# Fitting a minibinder to TusB

A tryptophan near the very end of the target's chain marks this binding site, where a strand runs beside a surface of helices. The target is sulfurtransferase complex subunit TusB from Oceanospirillales, and the binder is a 94-residue miniprotein.

Target sequence: MLHIINKSLTSSDALKRCLALTQPGAALLLIEDAVYNCIPNSPGYELLLQHSEAVSLYALTEDLEARGLERLVADPFQRVDYPGFVTLTEQHSKSLSWG

Starting binder: SVYEPMFIGNLIVKLPKEYVPLVGREFRRALIKYGNADDATEKEVEERAVSPPEIMLKLLRDKGADKAKGTKTKIENGKKIVILPPEAVKKLLQ

Co-folded model of the target and the binder:
């Protein structure tokens, strides 16, 4: 399952709902304002880190750059561009969005 | 122009490389729109899940890119291949 999160945790509670339904082997792609959760000390960062052994974590490079966050992204987040996003859609037969 | 493939599961979309990021962005918007689970209950979440290749095909149909002049569609080894010339890509992006 590819999960796409496009709003911050504080605005929609979408991340918590997504993580409650996520199965091992899923991918989480943070886009738009959700990319703020890739930054250490953000409210969502520790929650996402707790799932990092079961779920692959990604942030869209274009949205990180637009917000000046590219240098601040911490492990275990992997950065993906649009070709990388398309690769995620190849690797997962189903997709959901939250936000 | 050099054509590049977008590999989307059992669908391959070939288009000029300069349009790949723009089409990728439209594809992402379609996945967000049709796969949104914000108001789904736990019982409904699986029903809201979308197939990325089916959403791309829907995007092509809704914009008329699948029937645009010069568009070619074929099936090879169980995969659907859609070749989009520039005019077909322009329809997709409008």
């Amino acid at each position: 399952m590819l999960h796409i999160i496009n709003k911050s945790l504080t605005s929609s509670d979408a991340l918590k709902r997504c993580l409650a339904l996520t199965q091992p082997g899923a991918a989480l792609l943070l886009i738009e304002d959700a990319v703020y959760n890739c930054i250490p000390n953000s409210p969502g960062y520790e929650l996402l880190l707790q799932h990092s052994e079961a779920v692959s974590l990604y942030a869209l490079t274009e949205d990180l750059e637009a917000r000046g966050l590219e240098r601040l992204v911490a492990d275990p987040f992997q950065r993906v561009d649009y070709p990388g996003f398309v690769t995620l859609t190849e690797q997962h037969s189903k997709s959901l969005s939250w936000g | 122009s050099v054509y590049e493939p977008m590999f989307i599961g059992n669908l391959i979309v070939k288009l000029p490389k300069e349009y790949v990021p723009l089409v990728g962005r439209e594809f992402r918007r379609a996945l967000i729109k049709y796969g949104n689970a914000d108001d789904a209950t736990e019982k409904e979440v699986e029903e809201r899940a979308v197939s990325p290749p089916e959403i791309m095909l829907k995007l092509l149909r809704d914009k008329g890119a699948d029937k645009a002049k010069g568009t070619k569609t074929k099936i090879e080894n169980g995969k659907k291949i859609v070749i989009l010339p520039p005019e077909a890509v322009k329809k997709l992006l409008q």

All structures and outcomes here are computed predictions, and real binding may differ. Each step makes one replacement in the binder and compares it with the reference, the best design so far.

## Step 1: A37E

The binder's A37 sits in a loop, resting on the target's W98 and hydrogen bonding through its backbone to R17 and S97. Does A37E do anything to predicted binding? Yes, it weakens it.

Glutamate forms a salt bridge with R17 and reaches the target's L96, but the binder's A40 loses its backbone bond to R17, D38 leaves W98, and A49 leaves L96. The larger side chain probably disturbs its neighbors more than the salt bridge repays.

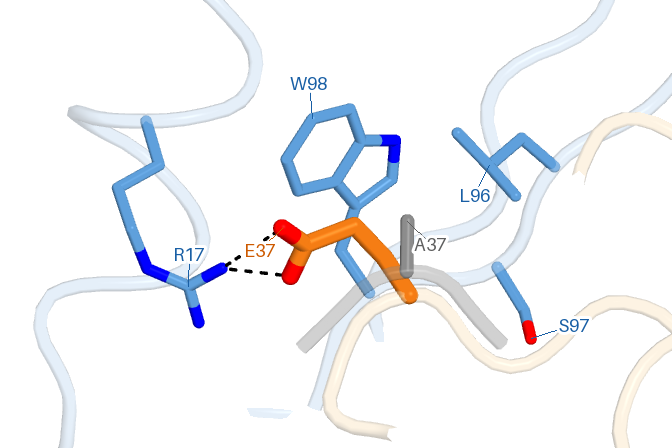
A37E beside the target's R17, L96, S97 and W98, with the old side chain gray, the new one orange and target residues blue. The close-ups each come from a single predicted structure, whose polar contacts are dashed; the text counts only contacts that most of the models share.

## Step 2: G9E

The binder's G9, in a loop, only grazes the target's E90. Does G9E show enhanced predicted affinity? No, it is comparable.

Glutamate merely brushes E90 and S93, probably too lightly for its charge to matter. Elsewhere, the binder's R28 gains a salt bridge to the target's E32.

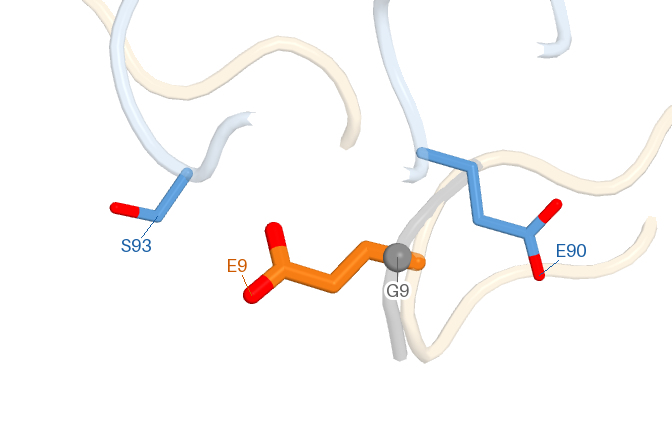
G9E near the target's E90 and S93.

## Step 3: R48K

R48, in the binder's second helix, lies just within reach of the target's S95 and L96. Does R48K help, hurt or make no difference? It is predicted to be neutral.

Lysine keeps both the positive charge and the faint contacts, so the target likely sees little change.

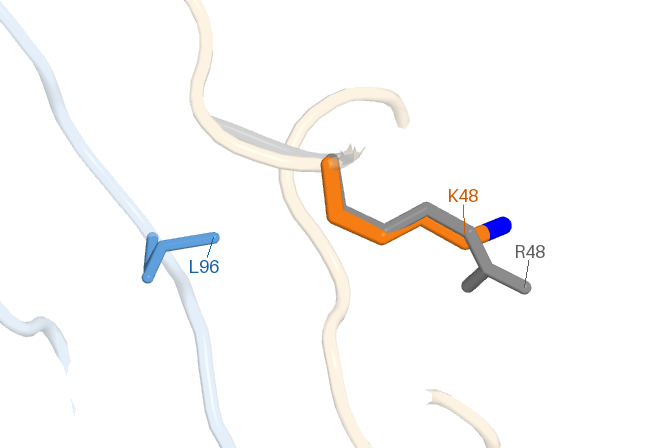
R48K near the target's L96.

## Step 4: P52N

P52, in the binder's third helix, nestles against the target's T89 and K94. What is the expected effect of P52N? It is expected to diminish binding greatly.

The variant cannot be placed reliably on the target, so its contacts are unknown. Proline's ring may supply both a compact nonpolar surface and a rigid backbone, neither of which asparagine offers.

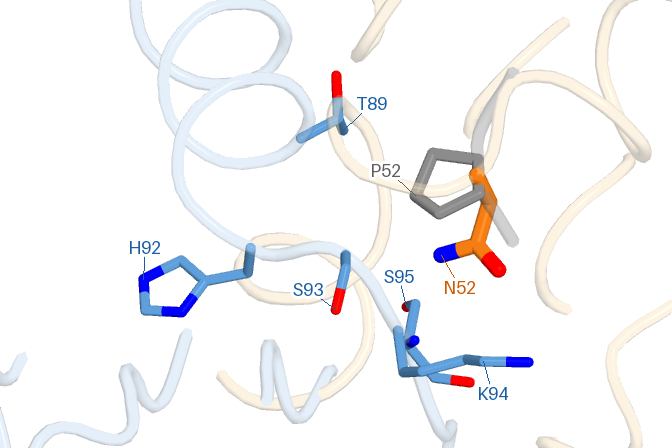
P52N, laid onto the earlier design's pose, near the target's T89 and K94.

## Step 5: E42I

E42, in the binder's second helix, leans on the target's L21. Is E42I positive, negative or null for predicted affinity? Null, most likely.

Isoleucine meets the same leucine. The carbon portion of glutamate may already provide all the contact this spot rewards.

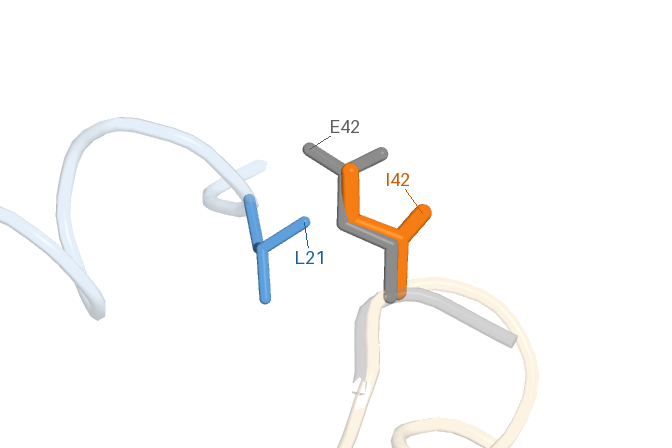
E42I beside the target's L21.

## Step 6: L31V

L31, in the binder's first helix, fits against the target's I4 and F85. Does L31V reduce affinity? Yes, predicted affinity falls.

Valine loses F85 and only skims I4 and S95, while the binder's R28 loses its salt bridge to the target's D63. Valine is nonpolar too, but seems too short to fill this space.

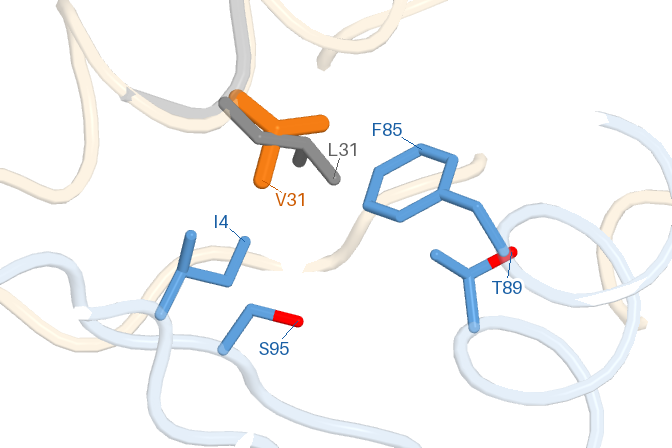
L31V among the target's I4, F85, T89 and S95.

## Step 7: D38E

The binder's loop residue D38 touches the target's W98 and G99, and hydrogen bonds to G99's backbone and, through its own backbone, to R17. Does D38E change predicted binding at all? Not really.

Glutamate keeps both bonds but leaves W98, which the binder's V45 now touches. The binder's G35 and N36 add bonds to the target's tail without evident benefit, so either acid appears to serve.

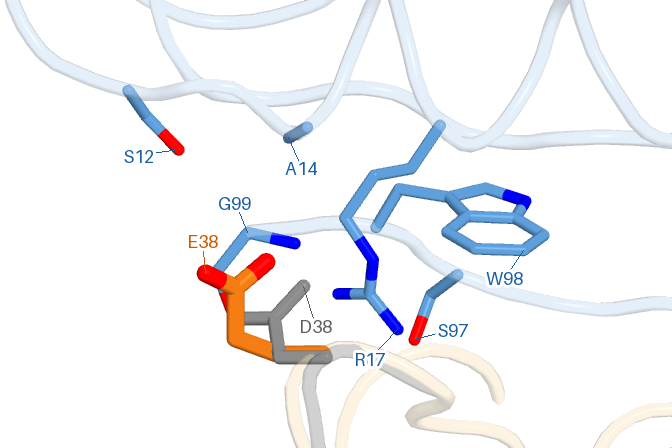
D38E near the target's R17, W98 and G99.

## Step 8: F7R

F7, on the binder's first strand, makes glancing contact with the target's V86 and E90. Does F7R show enhanced predicted affinity? Yes, and it becomes the reference.

Arginine's contacts are just as light, so they do not explain the gain. The binder's V45 reaches W98, but it also does so in the neutral steps 3, 5 and 7. A positive charge near the acidic E90 may help, though no salt bridge appears.

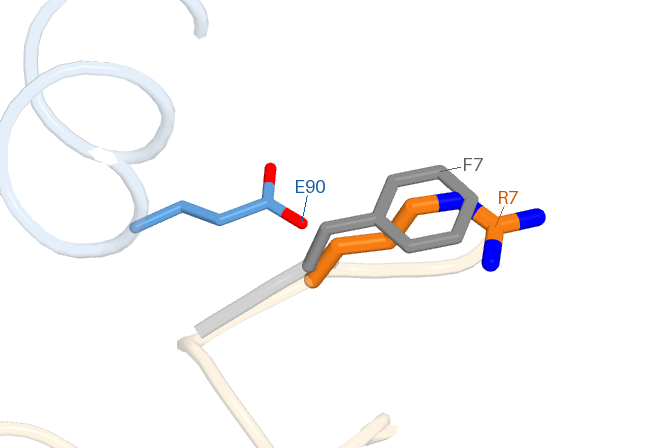
F7R near the target's E90.

## Step 9: N36G

The binder's loop residue N36 hydrogen bonds to the target's S97 through its backbone. Is N36G a help, a harm or neutral? The prediction is neutral.

Glycine preserves that bond, which needs no side chain. Small shifts elsewhere, including the binder's A37 gaining the target's L96 and V45 losing W98, bring no net benefit.

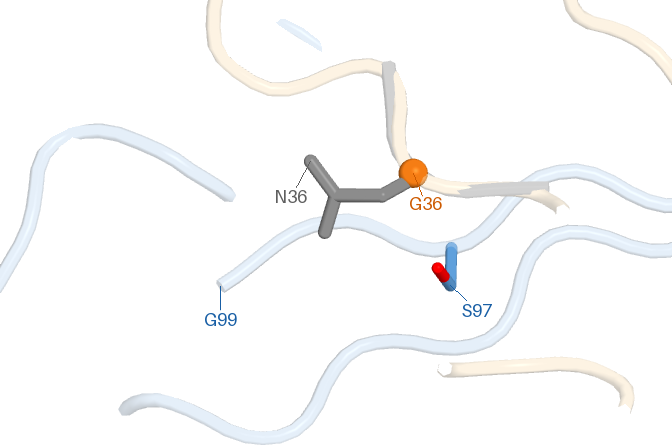
N36G near the target's S97 and G99.

## Step 10: L31Q

The binder's L31 still lies against the target's I4 and F85. What should we expect of L31Q? It is expected to diminish binding greatly.

Glutamine hydrogen bonds to the target's S95 but gives up both nonpolar contacts. Together with the milder loss from valine, this suggests that the position needs both reach and hydrophobic character.

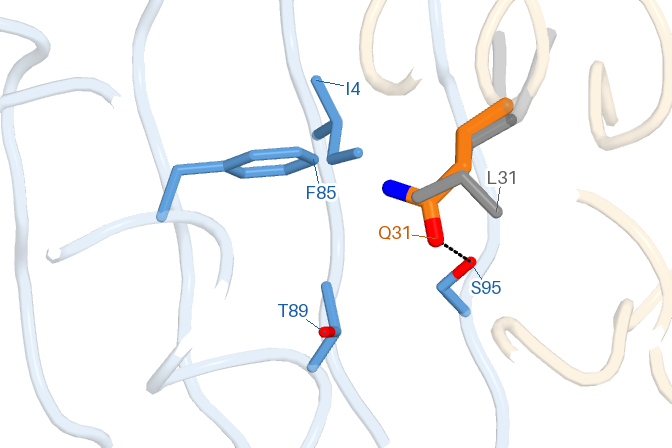
L31Q among the target's I4, F85, T89 and S95.

## Step 11: N36S

The reference retains N36 and its backbone bond to the target's S97. Would you rate N36S positive, negative or null for predicted affinity? Positive, most likely, and it joins F7R in the reference.

Serine loses the bond and only brushes S97, and the binder's D38 slips off W98. The binder's R28 gains a salt bridge to the target's E32, but that also forms with the neutral N36G. The contacts leave this gain unexplained.

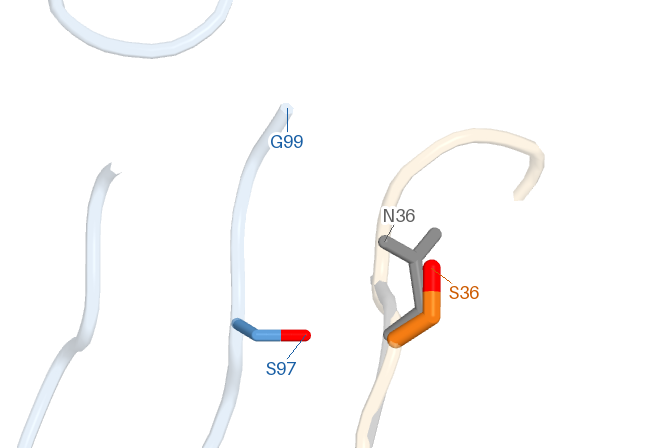
N36S near the target's S97 and G99.

## Step 12: P21H

P21, in the binder's first helix, rests on the target's Y82. Does P21H reduce affinity? No, predicted affinity holds steady.

Histidine also lies against Y82, so either ring seems adequate. The bridge from the binder's R28 to the target's E32 disappears at no apparent cost.

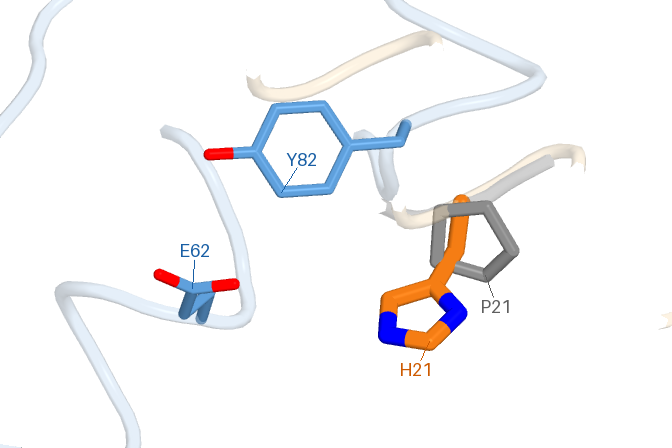
P21H near the target's E62 and Y82.

## Step 13: V45I

V45, in the binder's second helix, touches the target's L21 and W98. Does V45I do anything to predicted binding? Not really, it is neutral.

Isoleucine keeps both partners. There appears to be room for its extra carbon but nothing new for it to reach.

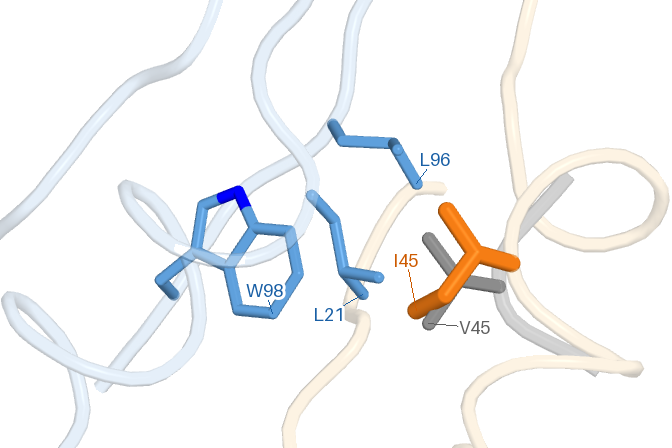
V45I near the target's L21, L96 and W98.

## Step 14: A37K

The binder's A37 still rests on the target's W98, with backbone bonds to R17 and S97. Is predicted affinity enhanced by A37K? No, it is sharply diminished.

Lysine brings a positive charge close to R17 and loses the backbone bond to it. The binder's I32 loses its hold on the target's I4 and S97, and D38 loses its bond to G99. Since glutamate also fares poorly here, bulk is probably a problem in itself, with repulsion adding to the cost.

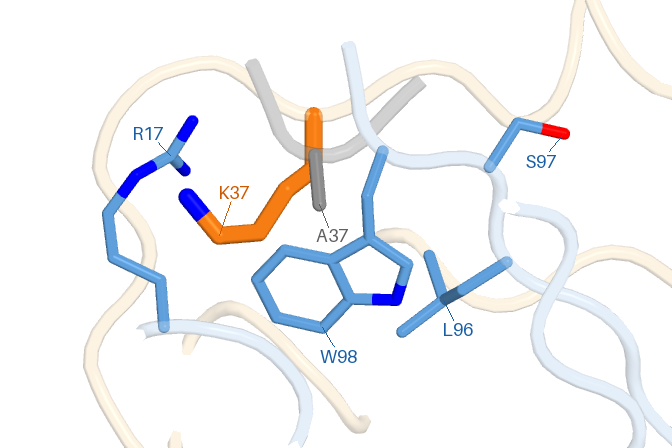
A37K beside the target's R17, L96, S97 and W98.

## Step 15: F27H

F27, in the binder's first helix, covers the target's F85 and T89. Does F27H help, hurt or neither? Neither, by prediction.

Histidine maintains both contacts, although the binder's I32 parts from the target's I31. A flat ring may be enough here, even a more polar one.

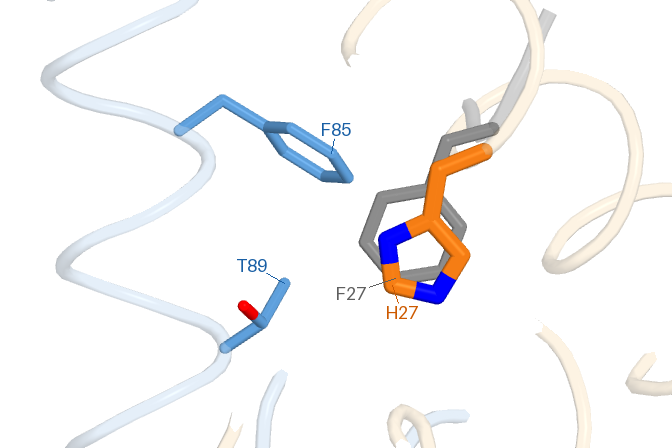
F27H against the target's F85 and T89.

## Step 16: R28L

R28, in the binder's first helix, lies along the target's I31, L60, Y82 and F85. It also hydrogen bonds to Y82 and forms salt bridges with the target's E32 and D63. What is the expected effect of R28L? It is expected to enhance binding, and it is carried into the reference.

Leucine gives up those polar links and L60, keeps I31, Y82 and F85, and adds the target's I4. These surroundings are largely nonpolar. Burying arginine's charge there may cost more than its salt bridges return, whereas leucine sheds water easily.

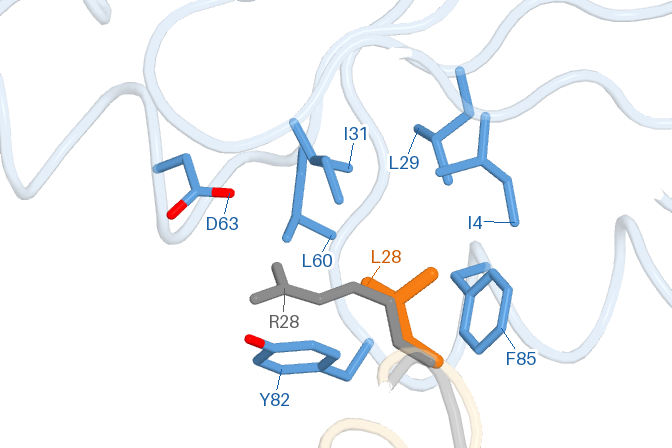
R28L among the target's I4, I31, L60, D63, Y82 and F85.

## Step 17: R48K

In the updated reference, the binder's R48 still only grazes the target's S95 and L96. Is R48K now positive, negative or null for predicted affinity? Null, most likely.

Lysine makes the same marginal contacts, again suggesting that little depends on which basic residue sits here.

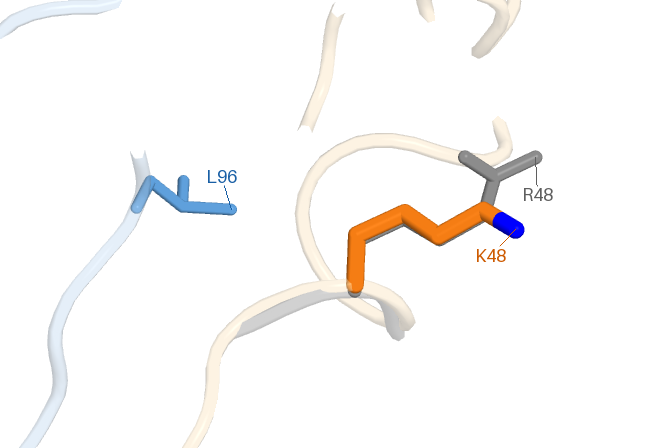
R48K near the target's L96.

## Step 18: D38E

The binder's D38 now touches the target's G99 and hydrogen bonds to its backbone. Does D38E reduce affinity in this setting? No, predicted affinity stays level.

Glutamate remains against G99 but trades that bond for one between its own backbone and the target's R17, apparently an even exchange.

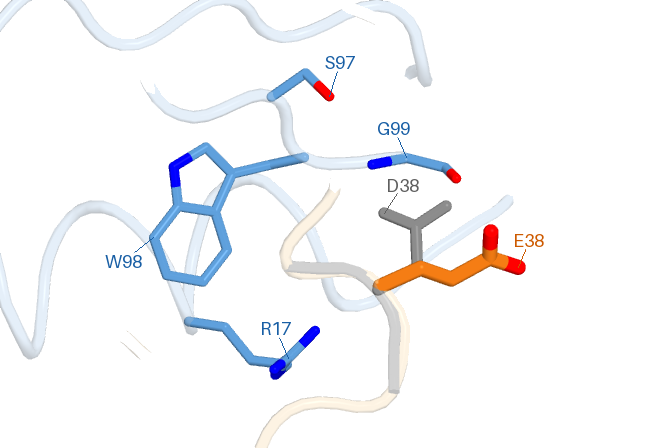
D38E near the target's R17, W98 and G99.

## The resulting design

The best design carries F7R, N36S and R28L. It is predicted to bind far better than the starting binder, and its interface is modelled with confidence.

Final binder: SVYEPMRIGNLIVKLPKEYVPLVGREFLRALIKYGSADDATEKEVEERAVSPPEIMLKLLRDKGADKAKGTKTKIENGKKIVILPPEAVKKLLQ

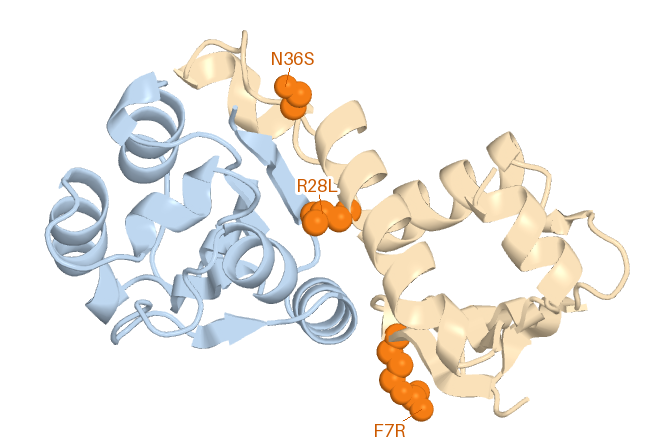
The whole final complex, with the target pale blue, the binder pale orange and side chains that differ from the start as orange spheres.

## What TusB wants from a binder

The predictions favor a hydrophobic core over the target's I4, I31, Y82 and F85, supplied by the binder's F27, L28, L31 and I32. Leucine beats arginine at 28, despite the lost salt bridges. At 31, shortening the leucine is costly and making it polar is worse, while 27 tolerates histidine.

The target's terminal strand is held by backbone hydrogen bonds, from the binder's I32, G35 and A37 to S97 and from V50 to S95. The predictions favor small alanine at 37, beside the target's W98 and R17, and disfavor long charged side chains there, especially lysine. They also favor keeping the binder's P52 against the target's T89 and K94.

At the edges, arginine at binder position 7 and serine at 36 are preferred, for less certain reasons. Positions 9, 21, 38, 42, 45 and 48 accept the replacements tried without gain. Overall, the predictions favor filling the nonpolar patch and leaving the loop along the strand uncrowded, and they advise against giving up either for an extra salt bridge or hydrogen bond.